# Design review: a nanobody against an actinomycete restriction endonuclease

A loop aspartate, salt-bridged to both a lysine and an arginine of the starting nanobody, marks this site on the target, a restriction endonuclease from Actinomycetes. All structures and outcomes here are computed predictions, and real binding may differ.

Target: MSGTHTVLYDPHGLIEAQLPLDRTPYEALVTAVLAWKDPHLETRDYEQIALQLTGHARAVAAGVQHHAAALPKNDGRGALAEVILREAARRLSAPPEGTARCAQNRARIVRALYTRLDRLTEALPADT

Starting binder: EVQLVESGGGLVQPGGSLRLSCAASRFTSIIPSMYWVRQAPGKGLEWVSEIKVDTGTTKYPDSVKGRFTISRDNAKNTLYLQMNSLRPEDTAVYYCAARVELYSDSGTLLPKVYRGQGTLVTVSS

The two are predicted to dock like this:
């Protein structure tokens, strides 16, 4: 490969975190990955899936942090979000592996972050 | 591999206008949305426009609404940003970004976000 000027792929979600969050394509990916029963993908495919889920997880985590910061300090949803964010950051710090298990673990992180984001955004008129 | 190449940056006086272009190529899958983002000196990235490719729907933050217009020429596969009434605070490196859905070697749909190298816009007397 002799080409050098390139599109800059965003595997860590730095660009995506600044965009309006668009969950739809990643929700489909998460659902499919978590539904695997006996996948037969190549190592490279597992690695690419895990990289994509890692980048997206960081984008969702940025959204969670943003909404949680707007909550009063005593709100239990903020405390739970901080716990989930800390755990997600810890688990995402390891390099992705080319295995179905790594990809599924990353998908579960995204799903946990989605759940937190939904709880935080549904709270705007909150009677909960 | 998706390619995004920005052009049209340069020096312009306050109150002036500039049109940025982003040539997009090697798309083998669906591109739901494209964006312009910018990074001012010493600052973080800031989203400044979005276009949904299927509908043509556009979206802007308040900081540029009414002054910037995103558009796309599907036949040329080119994204544009028309910037009017430029201010010194619009000085930044401007990046074209795309959300794309690609297939892996085994046929799995993989969403990805890509950006180009950027083009510098300087708004100064």
């Amino acid at each position: 490969m002799s080409g050098t000027h390139t599109v800059l792929y965003d595997p860590h979600g730095l660009i995506e975190a600044q965009l309006p969050l668009d969950r739809t394509p990643y929700e489909a990916l998460v659902t499919a990955v978590l539904a695997w029963k006996d996948p037969h993908l190549e190592t490279r495919d597992y690695e690419q899936i895990a990289l994509q889920l890692t980048g997206h997880a960081r984008a969702v985590a940025a959204g969670v942090q943003h909404h949680a910061a707007a909550l009063p300090k005593n709100d239990g949803r903020g405390a739970l979000a901080e716990v989930i964010l800390r755990e997600a950051a810890r688990r995402l710090s390891a390099p992705p592996e080319g295995t179905a298990r790594c990809a599924q673990n990353r998908a579960r992180i995204v799903r946990a972050l989605y759940t937190r984001l939904d709880r935080l955004t549904e709270a705007l008129p909150a009677d909960t | 591999e998706v390619q995004l190449v920005e052009s049209g940056g340069g020096l312009v006086q306050p109150g002036g206008s500039l049109r940025l272009s982003c040539a997009a190529s090697r798309f083998t899958s669906i591109i739901p949305s494209m964006y312009w983002v910018r990074q001012a000196p010493g600052k973080g990235l800031e989203w400044v426009s979005e276009i949904k490719v299927d509908t043509g729907t556009t979206k802007y933050p308040d900081s540029v609404k009414g002054r910037f217009t995103i558009s796309r020429d599907n036949a040329k596969n080119t994204l544009y940003l028309q910037m009017n009434s430029l201010r010194p605070e619009d000085t930044a490196v401007y990046y074209c970004a795309a959300r794309v859905e690609l297939y892996s070697d085994s046929g799995t749909l993989l969403p990805k976000v890509y950006r180009g190298q950027g083009t510098l816009v300087t708004v100064s007397s």

Numbering is sequential along each chain, not by an antibody scheme. Replacements are always in the binder, and each step is compared with the parent sequence, the best design so far.

## Leu110Ile and Tyr114Trp

In CDR3, Leu110 rests against target Ile49, and Tyr114 against target Val7 and Tyr9. The variant's predicted affinity is roughly maintained, and the parent sequence stays. Both new side chains keep those partners, with Ile110 adding target Gln52, so these conservative replacements probably do much the same job.

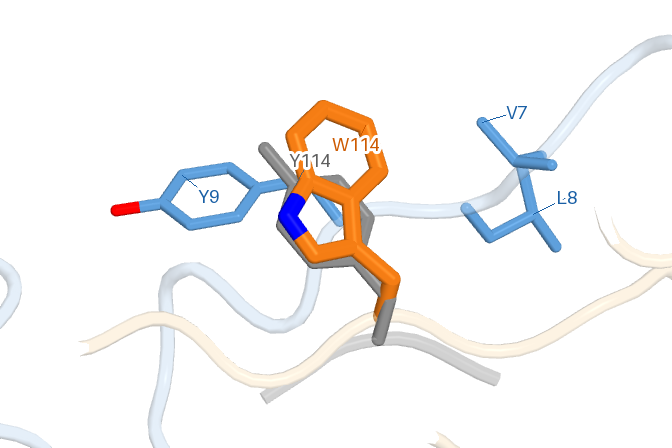
Tyr114Trp beside target Val7, Leu8 and Tyr9, with the old side chain gray, the new one orange and target residues blue. Throughout, dashed lines are the polar contacts of just the one model drawn; the description keeps to bonds found in a majority of the models.

## Ser104Leu and Leu109Pro

Ser104 and Leu109, both in CDR3, only graze target Asp45 and Leu29, respectively. The variant's modelled affinity seems higher than the parent sequence's, and both replacements carry forward. Leu104 lies against target Asp45 and Ile49, and Pro109 against target Ala28 and Ala32. Added nonpolar contact with these helices may explain the gain, and proline may stiffen the loop, but neither replacement is tested alone.

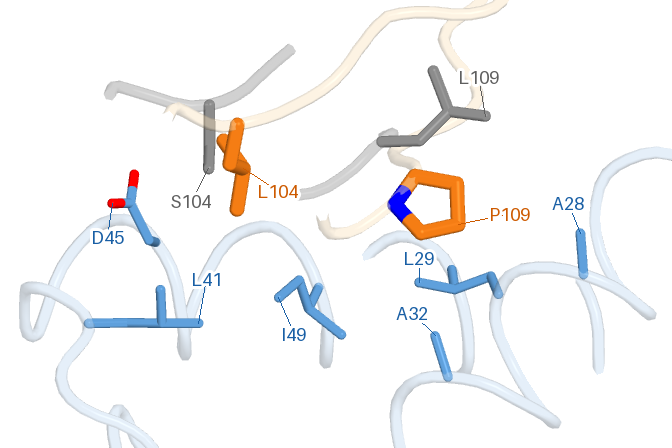
Leu109Pro and Ser104Leu with target Ala28, Ala32, Asp45 and Ile49.

## Leu104Gly and Val113Leu

Leu104 covers target Asp45 and Ile49, while CDR3's Val113 meets target Glu16 and Leu19. With both replacements in place, the binder is predicted to underperform the parent sequence. Gly104 has no lasting contact, whereas Leu113 keeps its partners and adds target Ile15 and a backbone hydrogen bond to target Asp10. Lost packing at 104 is the likelier cause.

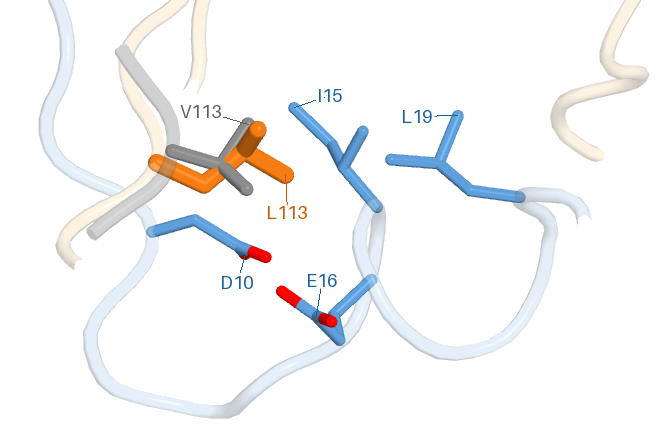
Val113Leu among target Asp10, Ile15, Glu16 and Leu19.

## Ile30Ser and Val53Ile

Neither Ile30 in CDR1 nor Val53 in CDR2 touches the target consistently. By prediction, this variant may well bind as tightly as the parent sequence, which is retained. The new residues also stay off the interface, which probably explains the tie.

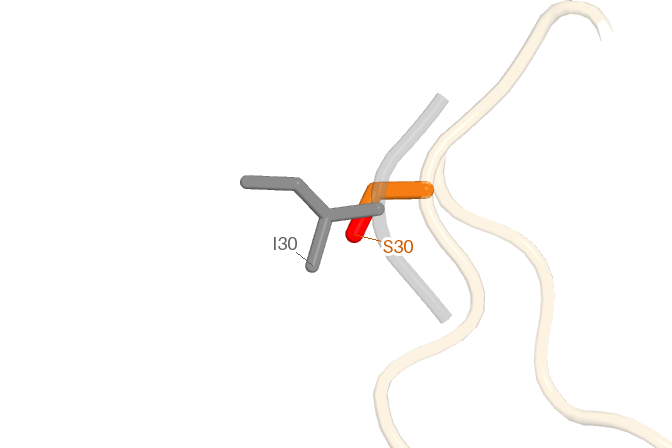
Ile30Ser, with no target residue near enough to draw.

## Tyr35Val and Arg99His

CDR1's Tyr35 leans on target Leu19 and Pro20. CDR3's Arg99 forms salt bridges with target Glu16 and Asp22 and touches target Pro25. If you make both replacements, predicted binding goes down sharply. No reliable binding arrangement emerges, so new contacts are unknown. Valine may be too short to reach the target loop, and histidine lacks arginine's length and dependable charge.

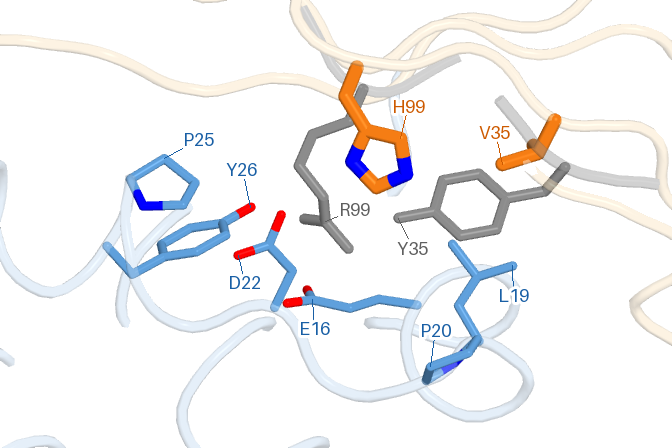
Arg99His and Tyr35Val with target Glu16, Leu19, Pro20 and Asp22.

## Lys52Tyr and Pro111Val

CDR2's Lys52 pairs with target Asp22, and CDR3's Pro111 nestles against target Pro25, Tyr26 and Leu29. In predicted binding, these replacements make the binder inferior to the parent sequence. Tyr52 merely brushes the aspartate. Val111 gains a backbone hydrogen bond to target Gln52 but leaves target Leu29, and binder Pro109 leaves target Ala28. Either the lost salt bridge or looser packing could be responsible.

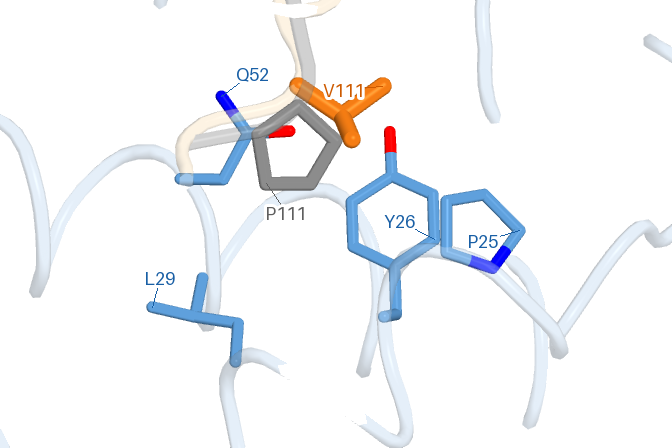
Pro111Val with target Pro25, Tyr26, Leu29 and Gln52.

## Asp54Lys and Arg99Trp

Asp54 in CDR2 has no stable partner, while Arg99 bridges target Glu16 and Asp22. The variant's predicted affinity increases, and it becomes the parent sequence. Trp99 trades the salt bridges for packing against target Glu16, Pro25 and Tyr26, and binder Ser33 now hydrogen-bonds to target Asp22. Lys54 makes no lasting contact, though its charge may suit this acidic site from a distance. Either replacement could supply the gain.

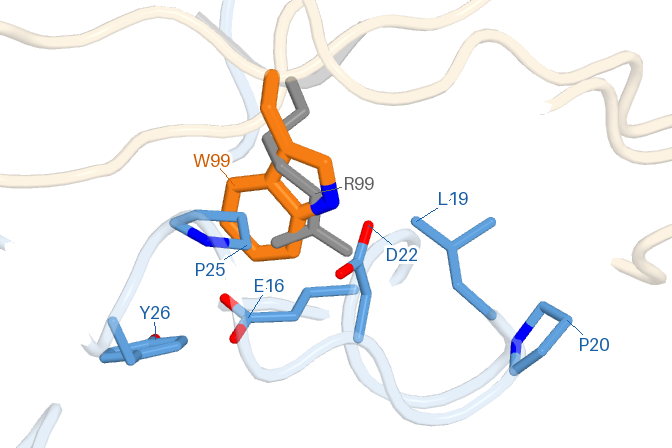
Arg99Trp with target Glu16, Asp22, Pro25 and Tyr26.

## Glu50Leu and Leu110Tyr

CDR2's Glu50 sits near the like-charged target Asp22, and Leu110 contacts target Leu29 and Gln52. The variant's computed affinity seems far lower than the parent sequence's. The complex cannot be placed with confidence. Tyrosine may crowd the target helices, or Glu50 may have a role that its apparent repulsion conceals.

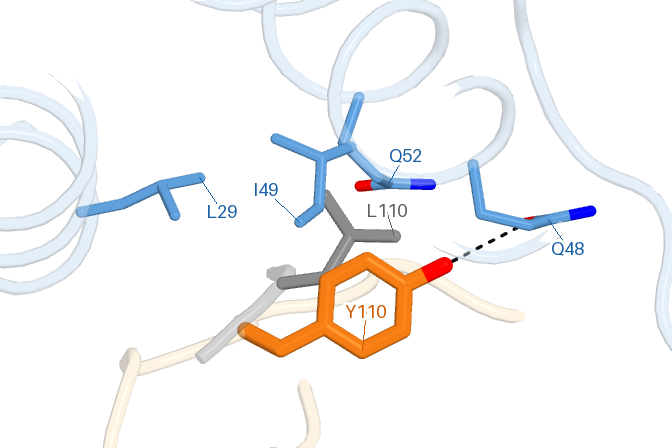
Leu110Tyr with target Leu29, Gln48, Ile49 and Gln52.

## Pro109Val and Lys112His

Pro109 sits on target Ala28 and Ala32, and CDR3's Lys112 hydrogen-bonds to target Gln52. With these replacements in place, the binder is expected to fall far short of the parent sequence. His112 keeps that bond and touches target Tyr9, but Val109 only skims target Leu29, and neighboring CDR3 contacts with target Trp36 and Leu41 disappear. This suggests that proline helps shape the loop.

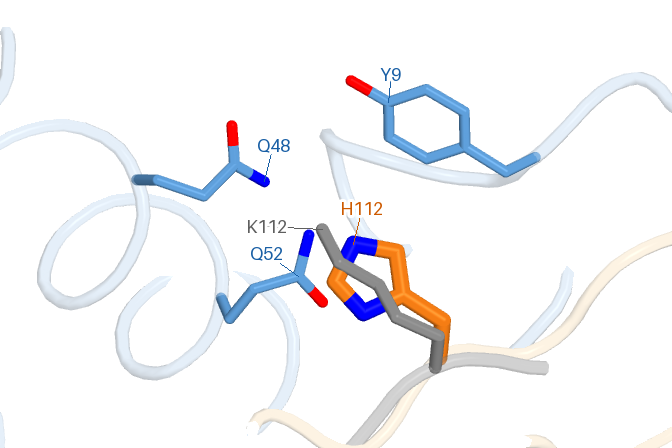
Lys112His with target Tyr9, Gln48 and Gln52.

## Tyr35Val and Tyr114Trp

Tyr35 contacts target Leu19, and Tyr114 target Tyr9. As modelled, this variant may well bind far less tightly than the parent sequence. It yields no trustworthy complex. Suspicion falls on Tyr35Val, since Tyr114Trp is tolerated alongside Leu110Ile, albeit in a different background.

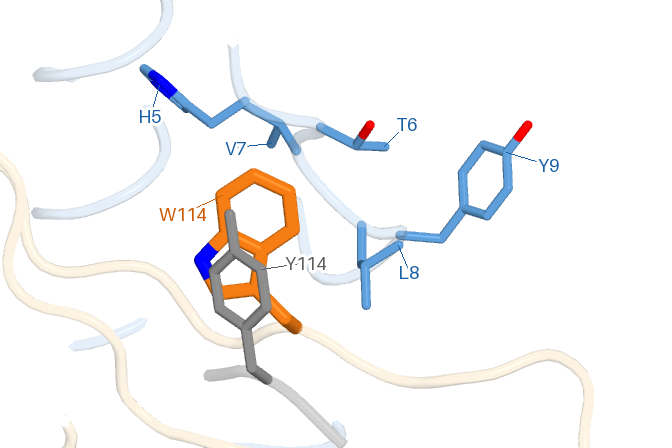
Tyr114Trp beside target residues His5 through Tyr9.

## Glu50Met and Pro109Tyr

Glu50 lies close to target Asp22, and Pro109 covers target Ala28 and Ala32. If you make these replacements, modelled binding drops steeply. Met50 finds no stable partner. Tyr109 hydrogen-bonds to the backbone of target Pro25 but gives up target Ala32, while contacts with target Leu14, Ile15 and Gln52 are lost elsewhere. The larger ring may unseat CDR3, though losing Glu50 could also matter.

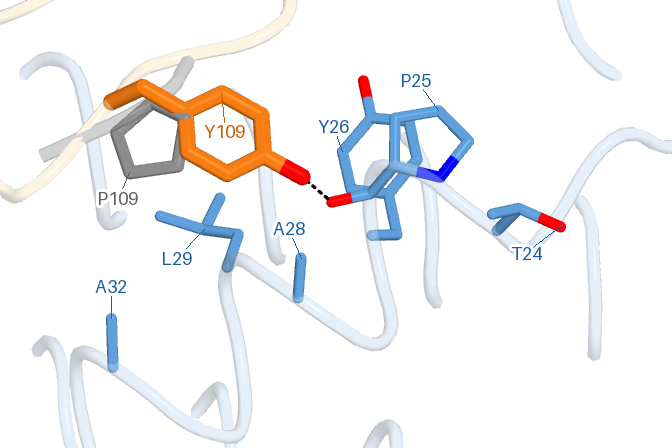
Pro109Tyr with target Pro25, Ala28, Leu29 and Ala32.

## Pro32Ile and Trp99Arg

CDR1's Pro32 touches target Thr24, and Trp99 lies against target Glu16, Pro25 and Tyr26. In expected binding, the pair leaves the binder inferior to the parent sequence. Ile32 meets target Pro25, Arg99 forms a salt bridge only with target Glu16, and binder Ser33 releases target Asp22. Poorer pairing of that aspartate may contribute, as may a reshaped CDR1.

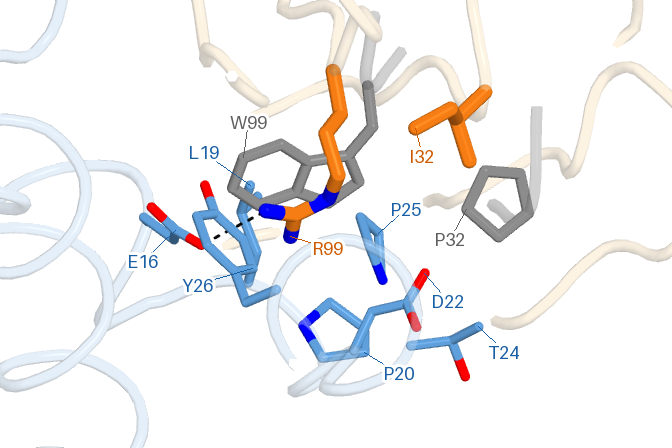
Trp99Arg and Pro32Ile with target Glu16, Asp22, Thr24 and Pro25.

## Trp99Arg and Glu101Ile

Trp99 again starts against target Glu16, Pro25 and Tyr26, while CDR3's Glu101 grazes target Pro25 and Ala28. Predicted affinity increases, and both replacements enter the parent sequence. Arg99 now bridges target Glu16 and Asp22 and touches target Pro25, which Ile101 only brushes. Removing a negative charge near nonpolar target residues may help. Since Trp99Arg also appears in the preceding, weaker variant, the accompanying replacement seems decisive.

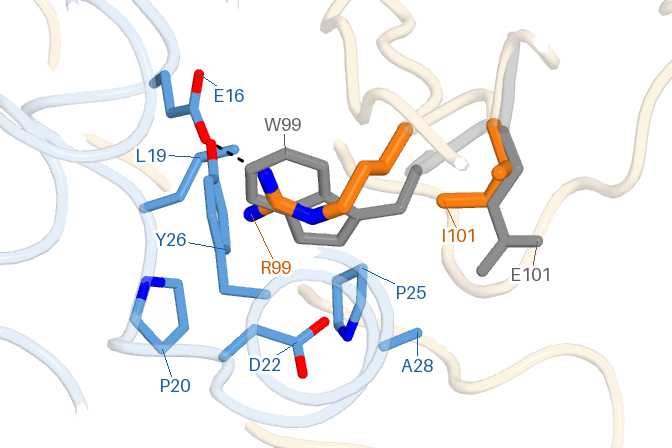
Trp99Arg and Glu101Ile with target Glu16, Asp22, Pro25 and Ala28.

## Tyr35Lys and Ser106Asn

Tyr35 rests on target Leu19, and CDR3's Ser106 on target Leu41. The variant's modelled affinity seems lower than the parent sequence's. Asn106 keeps its partner and adds a hydrogen bond to the backbone of target Pro39. However, Lys35 hardly reaches target Leu19, the binder shifts, and Arg99 loses its salt bridge to target Glu16. A flexible, charged side chain probably substitutes poorly for the ring.

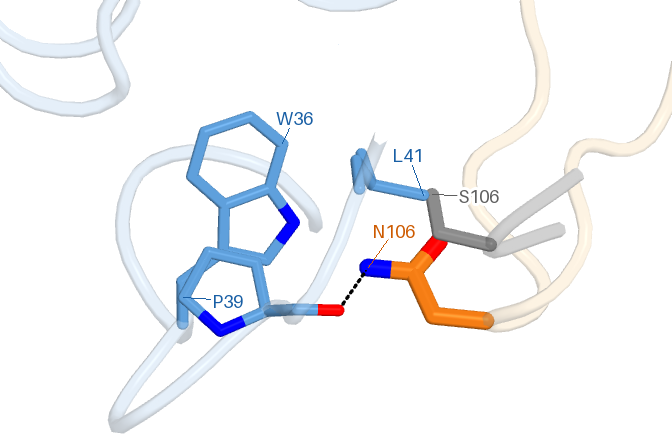
Ser106Asn with target Trp36, Pro39 and Leu41.

## Ile101Val and Ser106Gly

Ile101 skims target Pro25, and Ser106 contacts target Leu41. With both shortened, the binder is predicted to trail the parent sequence. Val101 still skims the proline, but Gly106 has no lasting contact, and packing is lost elsewhere at target Val7, Asp10 and Pro25. Glycine may loosen CDR3, although its effect is not isolated.

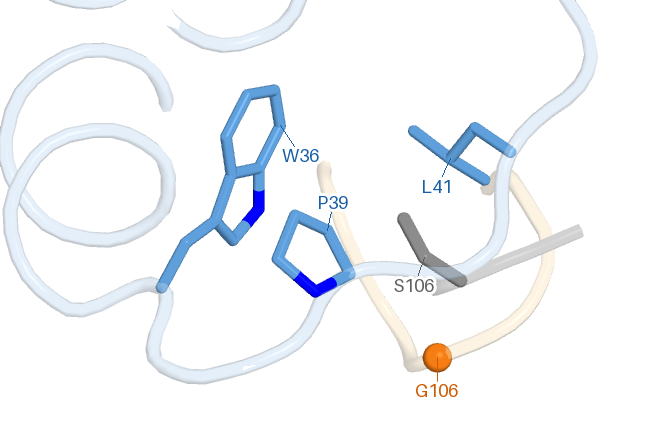
Ser106Gly with target Trp36, Pro39 and Leu41.

## Tyr35Arg and Ala97Asn

Tyr35 meets target Leu19, while Ala97, at the base of CDR3, just reaches target Ile15. In computed binding, these replacements make the binder inferior to the parent sequence. Arg35 only grazes target Leu19 and Pro20, Asn97 brushes target Leu8, and Arg99 again loses its salt bridge to target Glu16. The missing aromatic packing is a plausible cause.

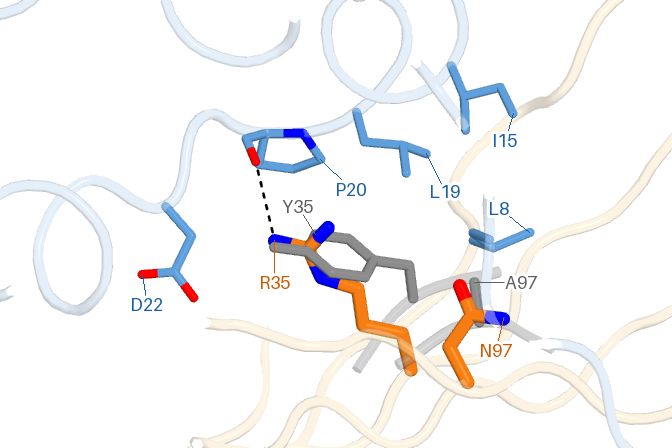
Tyr35Arg and Ala97Asn with target Leu8, Ile15, Leu19 and Pro20.

## The resulting design and what the target wants

The best design overall carries Asp54Lys, Glu101Ile, Ser104Leu and Leu109Pro, with arginine back at 99. It ranks far above the start in predicted binding, and its interface is modelled with confidence.

Final binder: EVQLVESGGGLVQPGGSLRLSCAASRFTSIIPSMYWVRQAPGKGLEWVSEIKVKTGTTKYPDSVKGRFTISRDNAKNTLYLQMNSLRPEDTAVYYCAARVILYLDSGTPLPKVYRGQGTLVTVSS

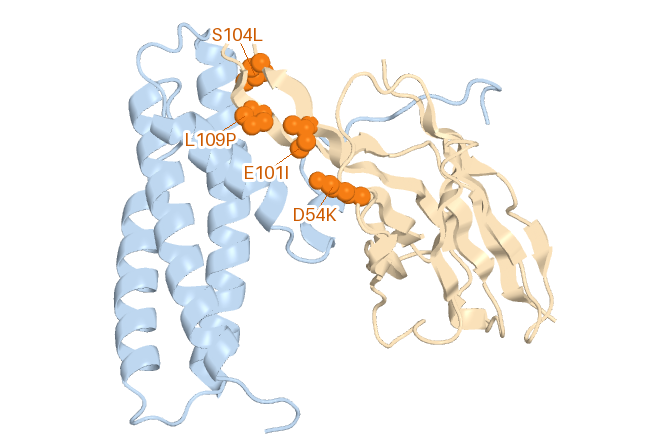
The whole final complex, with the target pale blue, the binder pale orange and side chains that differ from the start as orange spheres.

The predictions favor a CDR3 that lays nonpolar side chains on the target's helices: leucines at 104 and 110 around target Ile49, and prolines at 109 and 111 along the stretch from target Pro25 to Ala32. Binder Val113 and Arg115 pair backbone to backbone with target Asp10 and Leu8, flanking an aromatic residue at 114, while framework Val37, Leu45 and Trp47 cover the stretch from target Leu14 to Pro20.

For the acidic patch at target Glu16 and Asp22, they favor Lys52 and Arg99, with a nonpolar residue at 101, although tryptophan is also accommodated at 99. Beside it, they favor tyrosine at 35 against target Leu19.

Because replacements come in pairs, the cautions remain inferences. The predictions argue against small or positively charged residues at 35, glycine at 104 or 106, and replacing Pro109 or Pro111. They also give no support to a hydrophobic replacement for Glu50, despite its nearness to a like charge.